Substitutions in a nanobody designed against cytidine deaminase

Target, cytidine deaminase: MHPEDWQALHDRLLPEAIAAAASAWCPHSEFPVGAALLTADDRVIRGCNVENVSFGLTNCAERSALFSAISQGLAAGSFKGMLVYAPKVPVISPCGACRQVMLELMALDCPVICVGHDPAATRHWTVGKLLPGAFCEF

Starting nanobody (numbered sequentially along the chain, as is the target): QVQLVESGGGLVQPGGSLRLSCVASGFTSSSYFMNWFRQAPGKEREFVAGVFSKDNFKYYADSVKGRFTVSRDDAKNTVYLQMNSLKPEDTGVYYCKRRDYKERIDLWGQGTQVTVSS

A model of the two together, with the target as the first chain:
Amino acid sequence: MHPEDWQALHDRLLPEAIAAAASAWCPHSEFPVGAALLTADDRVIRGCNVENVSFGLTNCAERSALFSAISQGLAAGSFKGMLVYAPKVPVISPCGACRQVMLELMALDCPVICVGHDPAATRHWTVGKLLPGAFCEF
Amino acid sequence: QVQLVESGGGLVQPGGSLRLSCVASGFTSSSYFMNWFRQAPGKEREFVAGVFSKDNFKYYADSVKGRFTVSRDDAKNTVYLQMNSLKPEDTGVYYCKRRDYKERIDLWGQGTQVTVSS
């Protein structure tokens, strides 16, 4: 993916992910996270973290966006990119559970941009690079 | 009763400034987060800025970053939005919103109109 394509995706999705973080249900951590998922027809699906006092029931922003997209009838593997944003850290990294869900629902070469409050720390990933040697080979 | 009341809107020329206030009354929770939203005619409400009550952490939409500032005065139960270098695209109704975990609802004010035109 060319540098100008990364920048275009970033500029398209970042405002959406920032707005998504404003919806976070994070009374326990006060750590808001927003995700913006770009569909094949250039719409954006937002997700935010939804916490539970039983931490195993907490749902991350990335999974919220992906589950919503599938529930709306969008096809797995059809997405053009995702941006994940957390205002309280220099850059965010998807957790292992989110990486596994991305692998199931997104193409291996699908771009994932991770953003925090430090623009210089922004990370560009593909789904396949986030979870190398993953369970797809069981 | 829990209430949020916005004030400070008005008509201003491009490049001007306004300060919005959101006064909260009747609430019993001291831990929540407060957001400013705005709505232009025919458009959805969009996020503008937010602040966390416990650590005073603030974050902003890209379109207002560097121009708008959120602040709080806990003694007056008030959150402010200082809007500088206003542009016509900032025109809309500005709402404050608080998330009340005890009642499990979002509390919205009635809004205050901001109009930026020459």
């Amino acid at each position: 993916m060319h540098p100008e394509d990364w920048q275009a995706l970033h500029d398209r999705l970042l405002p959406e992910a920032i707005a998504a973080a404003a919806s976070a249900w994070c009374p326990h951590s006060e750590f808001p996270v927003g995700a913006a998922l770009l569909t094949a027809d250039d719409r954006v699906i937002r997700g935010c973290n939804v916490e539970n006092v039983s931490f195993g029931l907490t749902n991350c922003a990335e999974r919220s966006a992906l589950f919503s997209a599938i529930s709306q009838g969008l096809a797995a593997g059809s997405f053009k990119g995702m941006l994940v944003y957390a205002p309280k850290v220099p850059v965010i990294s998807p957790c292992g559970a989110c990486r596994q869900v991305m692998l199931e629902l997104m193409a291996l070469d699908c771009p994932v941009i991770c953003v925090g409050h430090d623009p210089a720390a922004t990370r560009h990933w593909t789904v396949g690079k986030l979870l190398p040697g993953a369970f797809c080979e069981f | 009763q829990v209430q949020l009341v916005e004030s400070g809107g008005g008509l201003v020329q491009p490049g001007g400034s306004l300060r919005l206030s959101c006064v909260a009354s009747g609430f019993t929770s001291s831990s929540y987060f407060m957001n400013w939203f705005r709505q232009a005619p025919g458009k959805e409400r969009e996020f503008v800025a937010g602040v966390f009550s416990k650590d005073n952490f603030k974050y902003y939409a890209d379109s207002v970053k560097g121009r708008f500032t959120v602040s709080r005065d806990d003694a007056k139960n008030t959150v402010y939005l200082q809007m500088n270098s206003l542009k016509p695209e900032d025109t809309g109704v500005y709402y404050c919103k608080r998330r009340d975990y005890k009642e499990r609802i979002d509390l919205w004010g009635q809004g205050t109109q901001v109009t930026v035109s020459s």

All structures and effects on binding below were computed rather than measured, and they may be mistaken.

Step 1. Ser31His/Lys54Arg was predicted to boost binding over the starting design. In CDR1, Ser31 had only grazed the target's Glu30, whereas His31 hydrogen-bonded to that glutamate and lay against the target's Pro27. In CDR2, Arg54 rested on Glu30 much as Lys54 had, keeping a positive charge near the acid. The new contacts suggested that a longer, polar ring suited position 31, but the two substitutions were not tested apart. Both were carried forward, and this design became the reference, the running best against which later steps were compared.

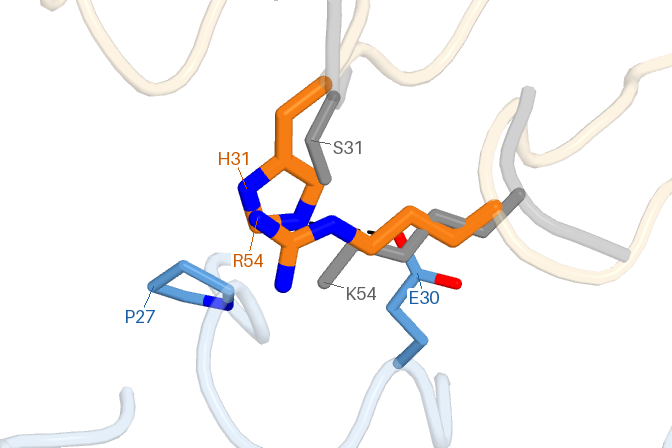
Ser31His/Lys54Arg beside the target's Pro27 and Glu30, with old side chains in gray, new ones in orange and target residues in blue. These views use one predicted model apiece and draw its polar contacts as dashes; the text counts only contacts that most of the models share.

Step 2. Asn35Tyr, in CDR1, left predicted binding essentially unchanged. Asn35 had scarcely reached the target's Ala22, and the larger tyrosine settled against it. The nanobody's Phe33 meanwhile traded Ala22 for the target's Cys26 and Glu30, its Phe52 lost Cys26, and its Arg54 formed a salt bridge with Glu30. The ring seemed to redistribute contacts with little net gain, and the reference kept Asn35.

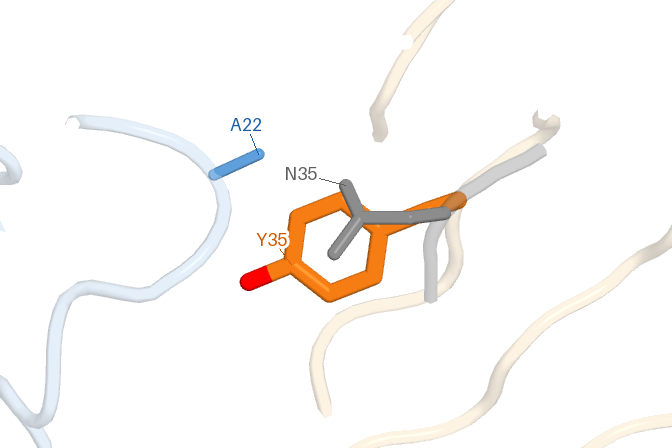
Asn35Tyr next to the target's Ala22.

Step 3. With Arg99Ile, in CDR3, the nanobody became a far poorer predicted binder. Arg99 had hydrogen-bonded to the backbone of the target's Ser23 and Ala24 while lying against Trp25. Isoleucine has no side-chain donor for such bonds, and its introduction also removed a positive charge from the loop. Either change could have mattered in this sequence, but the variant could not be placed reliably on the target, so the cause stayed open. It was discarded.

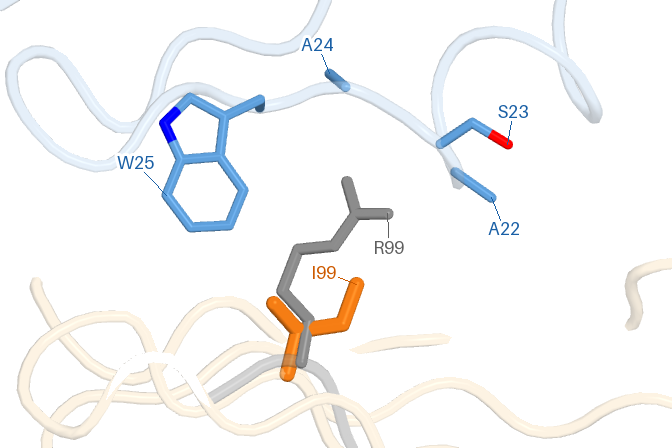
Arg99Ile, laid onto the earlier design's pose, with the target's Ala22, Ser23, Ala24 and Trp25.

Step 4. The CDR2 pair Asp55Ser/Tyr59Arg was predicted to diminish binding sharply. Asp55 had formed a salt bridge with the target's Lys88, despite sitting near the like-charged Glu30. Tyr59 had covered the target's Ile18, Ala21, Tyr85 and Pro87 and hydrogen-bonded to the backbone of Ala22. No dependable model of the new complex emerged. Losing the salt bridge and bringing a charge to a largely nonpolar patch were both plausible costs, and neither substitution was kept.

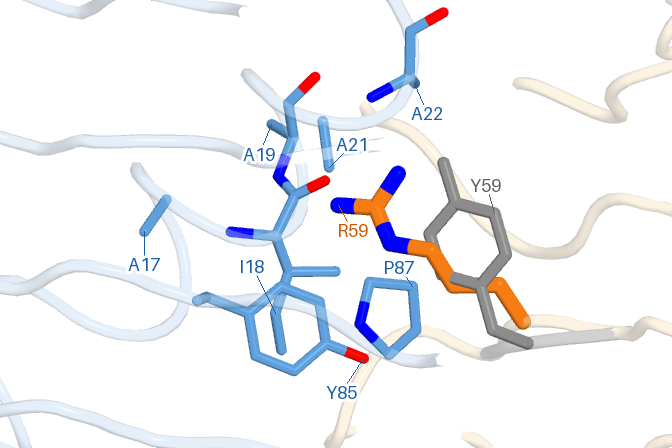
Tyr59Arg, overlaid on the earlier design's pose, among the target's Ala17, Ile18, Ala19, Ala21, Ala22, Tyr85 and Pro87.

Step 5. Tyr101Gly, in CDR3, was plainly inferior by the score. The tyrosine had rested on the target's Trp25 and Pro27, whose rings make good partners for an aromatic side chain. Glycine offers no such surface and also makes a loop more flexible, either of which might explain the decline. The variant's position on the target was uncertain, and Tyr101 stayed.

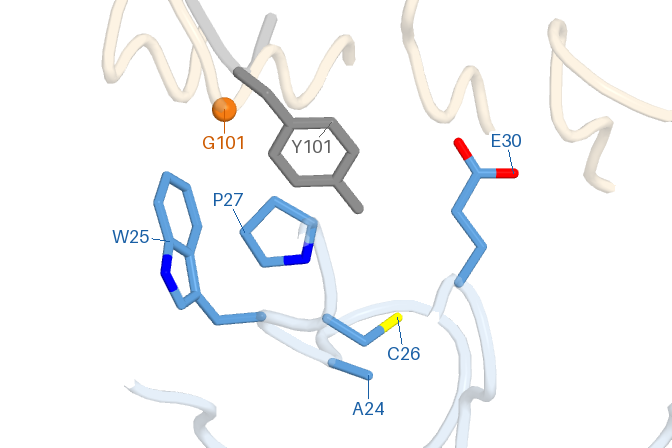
Tyr101Gly near the target's Ala24, Trp25, Cys26, Pro27 and Glu30.

Step 6. Phe33Gln/Asn35Tyr scored about level with the reference. Phe33 had lain against the target's Ala22, while Gln33 only brushed Ala24 and Cys26, and Tyr35 took up the contact with Ala22. The nanobody's Phe52 lost the target's Cys26, and its Tyr59 lost Ile18. Since Asn35Tyr alone had also been neutral, the ring at position 33 appeared dispensable, at least with a tyrosine at 35. The reference did not change.

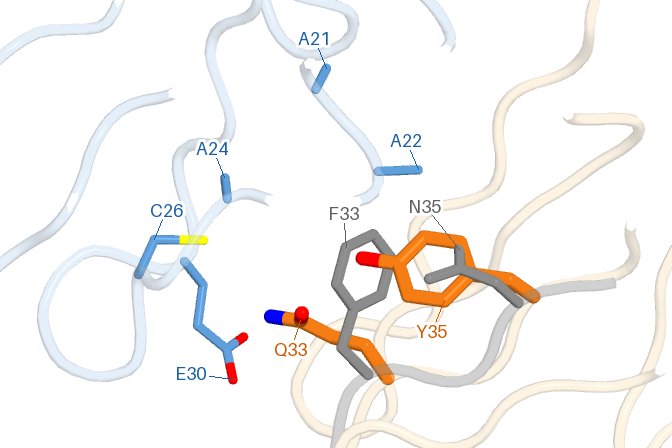
Phe33Gln/Asn35Tyr with the target's Ala21, Ala22, Ala24, Cys26 and Glu30.

Step 7. Asn35Asp/Asp55Glu gave a much poorer predicted binder, for which no trustworthy pose was found. Position 35 had been at the edge of contact with the target's Ala22, where an acid would find no complementary charge and might be costly to bury. Glu55 preserved the charge of Asp55, but its extra methylene could have upset the salt bridge with the target's Lys88 or brought it nearer Glu30. These possibilities could not be separated, and the pair was dropped.

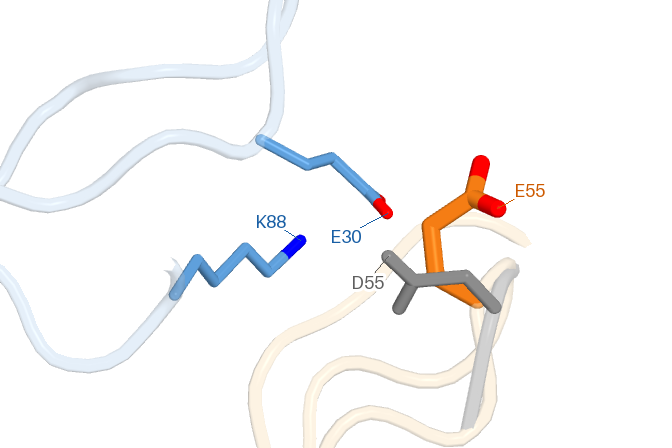
Asp55Glu, placed on the earlier design's pose, with the target's Glu30 and Lys88.

Step 8. Predicted binding fell steeply with Phe57Val/Tyr101Asp. Two aromatic contacts were given up at once: Phe57 in CDR2 had lain against the target's Pro87 and Lys88, and Tyr101 against Trp25 and Pro27. Valine is much shorter than phenylalanine, and aspartate is small and charged, so neither was likely to cover the same surface. The modelled complex was too uncertain to confirm this or to apportion the loss. Both rings remained in the reference.

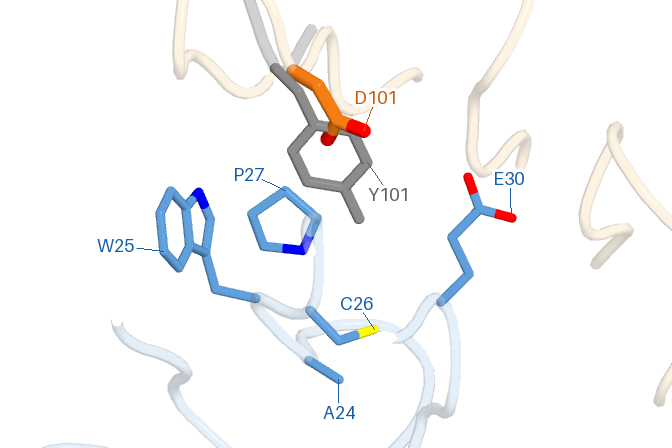
Tyr101Asp beside the target's Ala24, Trp25, Cys26, Pro27 and Glu30.

Step 9. Phe57Tyr was predicted to diminish binding. The tyrosine kept the contacts with the target's Pro87 and Lys88 and added a hydrogen bond to the Pro87 backbone. Elsewhere, the nanobody's Arg99 gained packing against the target's Ser23, and its Tyr59 lost Ile18. These contacts did not clearly explain the decline, though a hydroxyl must shed water to form such a bond and need not come out ahead. Phe57 was retained.

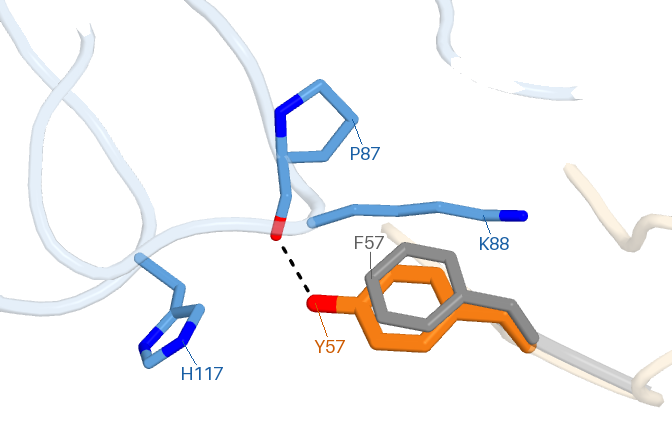
Phe57Tyr with the target's Pro87, Lys88 and His117.

Step 10. Asn35Asp/Phe57Ile was far inferior by the score, and its binding mode could not be modelled with confidence. Isoleucine kept position 57 hydrophobic but lacked the flat face that phenylalanine had presented to the target's Pro87 and Lys88. Asp35 again put a charge where asparagine had just reached the target's Ala22. Both variants containing Asp35 had now fared badly, as had both with an aliphatic residue at 57, but none of these substitutions had been made alone. The reference stood.

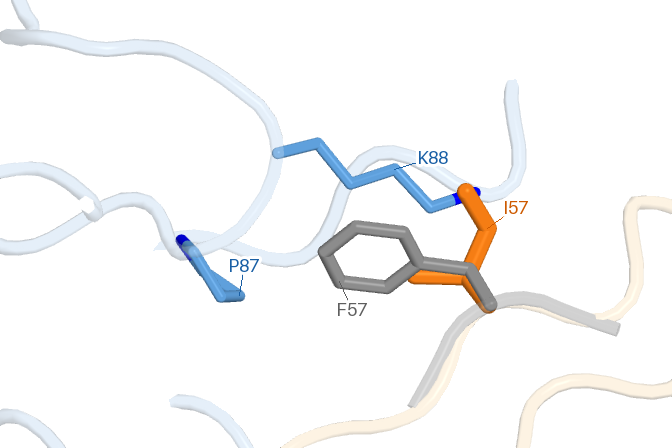
Phe57Ile, superimposed on the earlier design's pose, next to the target's Pro87 and Lys88.

Step 11. Arg99Ile/Asp106Gln, both in CDR3, was predicted to boost binding greatly. Ile99 gave up the arginine's backbone hydrogen bonds but packed against the target's Ser23 and Trp25. Gln106 lightly touched Ser23, whereas Asp106 had made no consistent contact. The nanobody's Phe33, Asn35 and Phe37 gained contacts with the target's Pro32, Ala22 and Ala19, respectively, while its Phe47 lost Ala19 and Ala22 and its Tyr59 lost Ile18.

The contrast with step 3 showed that the effect of Ile99 depended on position 106. One reading was that Arg99 and Asp106 had balanced each other's charge, so that removing only the arginine left an unfavorable acid, while replacing both allowed a neutral fit around Ser23 and Trp25. Asp106Gln was not tried alone. The double variant became the reference.

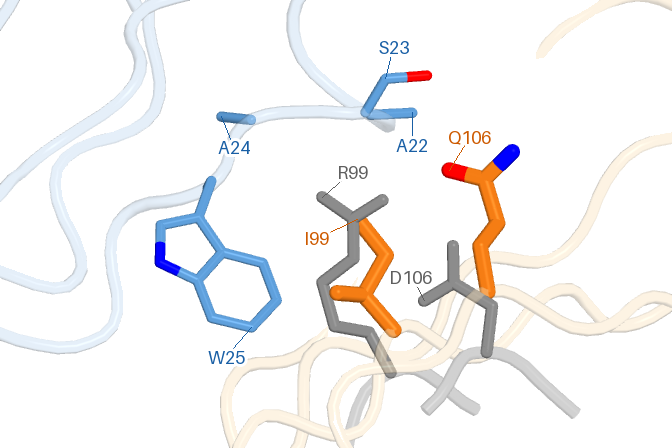
Arg99Ile/Asp106Gln alongside the target's Ala22, Ser23, Ala24 and Trp25.

Step 12. Arg54Gln/Tyr59Leu was a markedly poorer predicted binder. Gln54 still lay against the target's Glu30 and Leu59 against Pro87, as their predecessors had. The nanobody's Asn35 gained a hydrogen bond to the backbone of the target's Ala22, and its Phe47 regained Ala19 and Ala22, but Phe33 lost Pro32 and Phe37 lost Ala19. With the direct contacts so similar, the size of the drop was not well explained. The missing positive charge near Glu30 or the smaller surface at position 59 may have contributed. Neither substitution was carried forward.

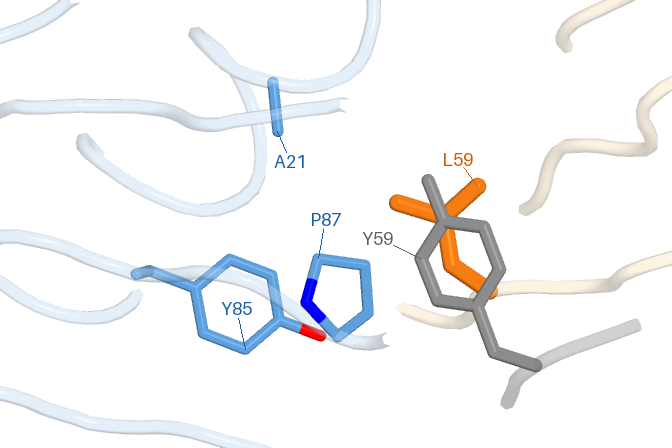
Tyr59Leu near the target's Ala21, Tyr85 and Pro87.

Step 13. Arg54Ser/Asp55Asn was predicted to diminish binding severely. In the reference, Arg54 had leaned on the target's Glu30, and Asp55 had combined a backbone hydrogen bond to Glu30 with its salt bridge to Lys88. The variant lacked both charges and had no reliable pose. Asparagine would have relieved the repulsion between Asp55 and Glu30, but any such benefit was evidently outweighed, perhaps because the two CDR2 charges complemented the target's acid and base. Arg54 and Asp55 stayed.

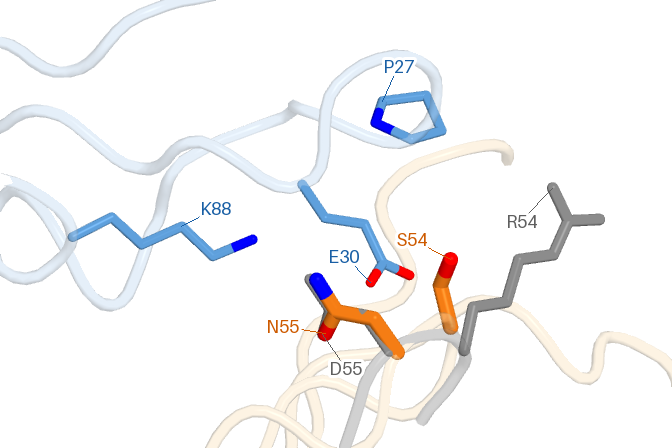
Arg54Ser/Asp55Asn, laid over the earlier design's pose, with the target's Pro27, Glu30 and Lys88.

Step 14. Phe52Tyr, in CDR2, proved greatly inferior by the score. Phe52 had nestled against the target's Cys26, Glu30 and Pro32, and of these the tyrosine kept only Pro32. The nanobody's Phe33, Asn35 and Phe37 also lost the contacts gained in step 11, although Phe47 recovered the target's Ala19 and Ala22 and Tyr59 hydrogen-bonded to the Ala22 backbone. That one hydroxyl changed so much suggested a snug site with little room for an added polar group. The substitution was rejected.

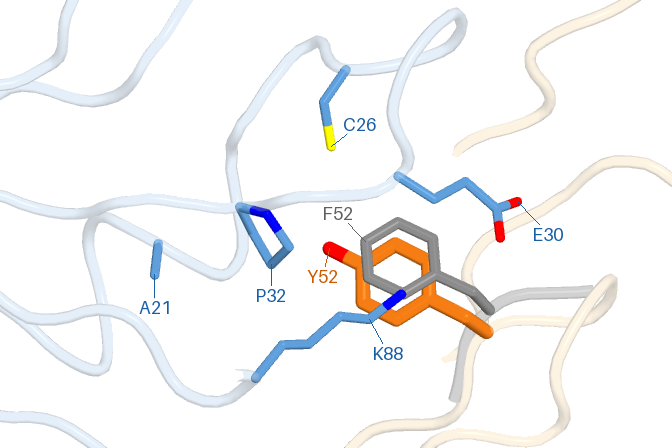
Phe52Tyr among the target's Ala21, Cys26, Glu30, Pro32 and Lys88.

Step 15. Asn35Tyr, this time made alongside Ile99 and Gln106, yielded a better predicted binder. Tyr35 lay against the target's Ala22, as Asn35 did in the reference. The nanobody's Phe33 shifted from Ala22 and Pro32 to Cys26 and Glu30, and its Phe52 lost Cys26. In the framework, Glu44 gained a salt bridge with the target's Arg46. Much of this rearrangement had also occurred in step 2 without benefit, so the gain may have reflected the new salt bridge or a better fit beside the altered CDR3. Tyr35 joined the reference.

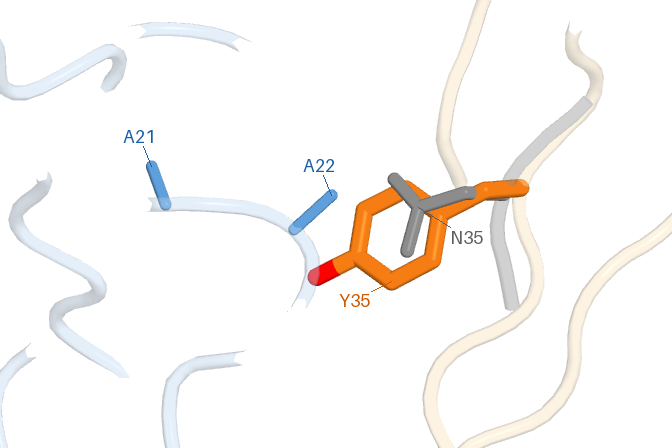
Asn35Tyr with the target's Ala21 and Ala22.

Step 16. His31Arg/Lys97Phe was predicted to diminish binding by a wide margin. His31 had packed on the target's Pro27 and hydrogen-bonded to Glu30. Arg31 instead bonded to the Pro27 backbone and formed a salt bridge with Glu30, as did the nanobody's Arg54. At the base of CDR3, Lys97 had hydrogen-bonded to the target's Ser23 and the backbone of Ala22, whereas Phe97 hardly reached Ala22. Loss of the lysine's bonds seemed the likelier cause, though the histidine's packing may also have mattered. The new salt bridges did not rescue the pair, and it was discarded.

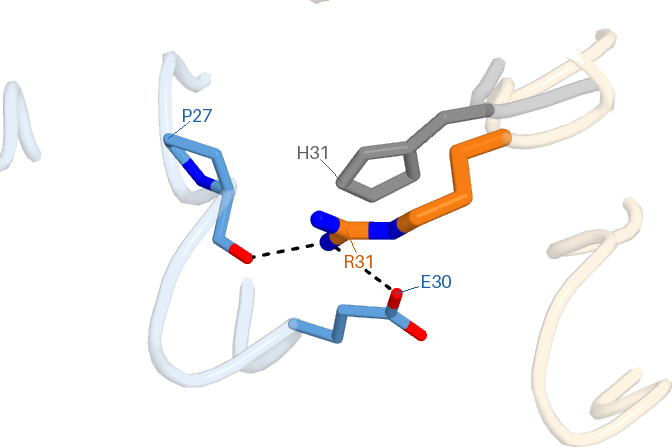
His31Arg beside the target's Pro27 and Glu30.

The best design overall came from step 15 and carried Ser31His/Asn35Tyr/Lys54Arg/Arg99Ile/Asp106Gln. It was a far better predicted binder than the starting nanobody, and its interface was modelled with confidence.

Final nanobody: QVQLVESGGGLVQPGGSLRLSCVASGFTSSHYFMYWFRQAPGKEREFVAGVFSRDNFKYYADSVKGRFTVSRDDAKNTVYLQMNSLKPEDTGVYYCKRIDYKERIQLWGQGTQVTVSS

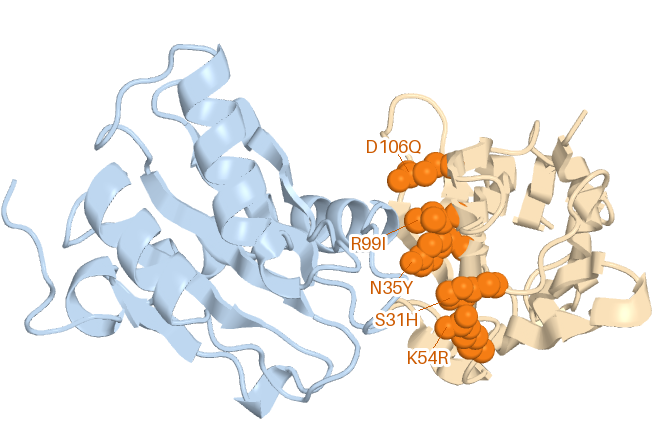
The whole final complex, with the target in pale blue, the nanobody in pale orange and the side chains that differ from the start as orange spheres.

Overall, the predictions favored aromatic side chains over the target's prolines and other nonpolar surfaces. These were the nanobody's Phe52 at Pro32, Phe57 and Tyr59 at Pro87, and Tyr101 across Trp25, Cys26 and Pro27. Tyr35 and the framework's Phe37 and Phe47 covered the helical patch of Ile18, Ala19 and Ala22, while position 33 appeared more tolerant. Around the target's Ala22, Ser23 and Trp25, the favored arrangement was hydrogen bonding from Lys97 and a neutral Gln106, together with a hydrophobic Ile99. At the target's charges, it was His31 and a basic residue at 54 facing Glu30, Asp55 facing Lys88, and Glu44 facing Arg46.

The predictions argued against adding a hydroxyl at nanobody position 52 or 57, stripping the ring from 101, and introducing Ile99 while Asp106 remained. On the less direct evidence of paired substitutions, they also disfavored an acid at 35, non-aromatic residues at 57 or 59, a neutral residue at 54, and replacing Asp55 or Lys97.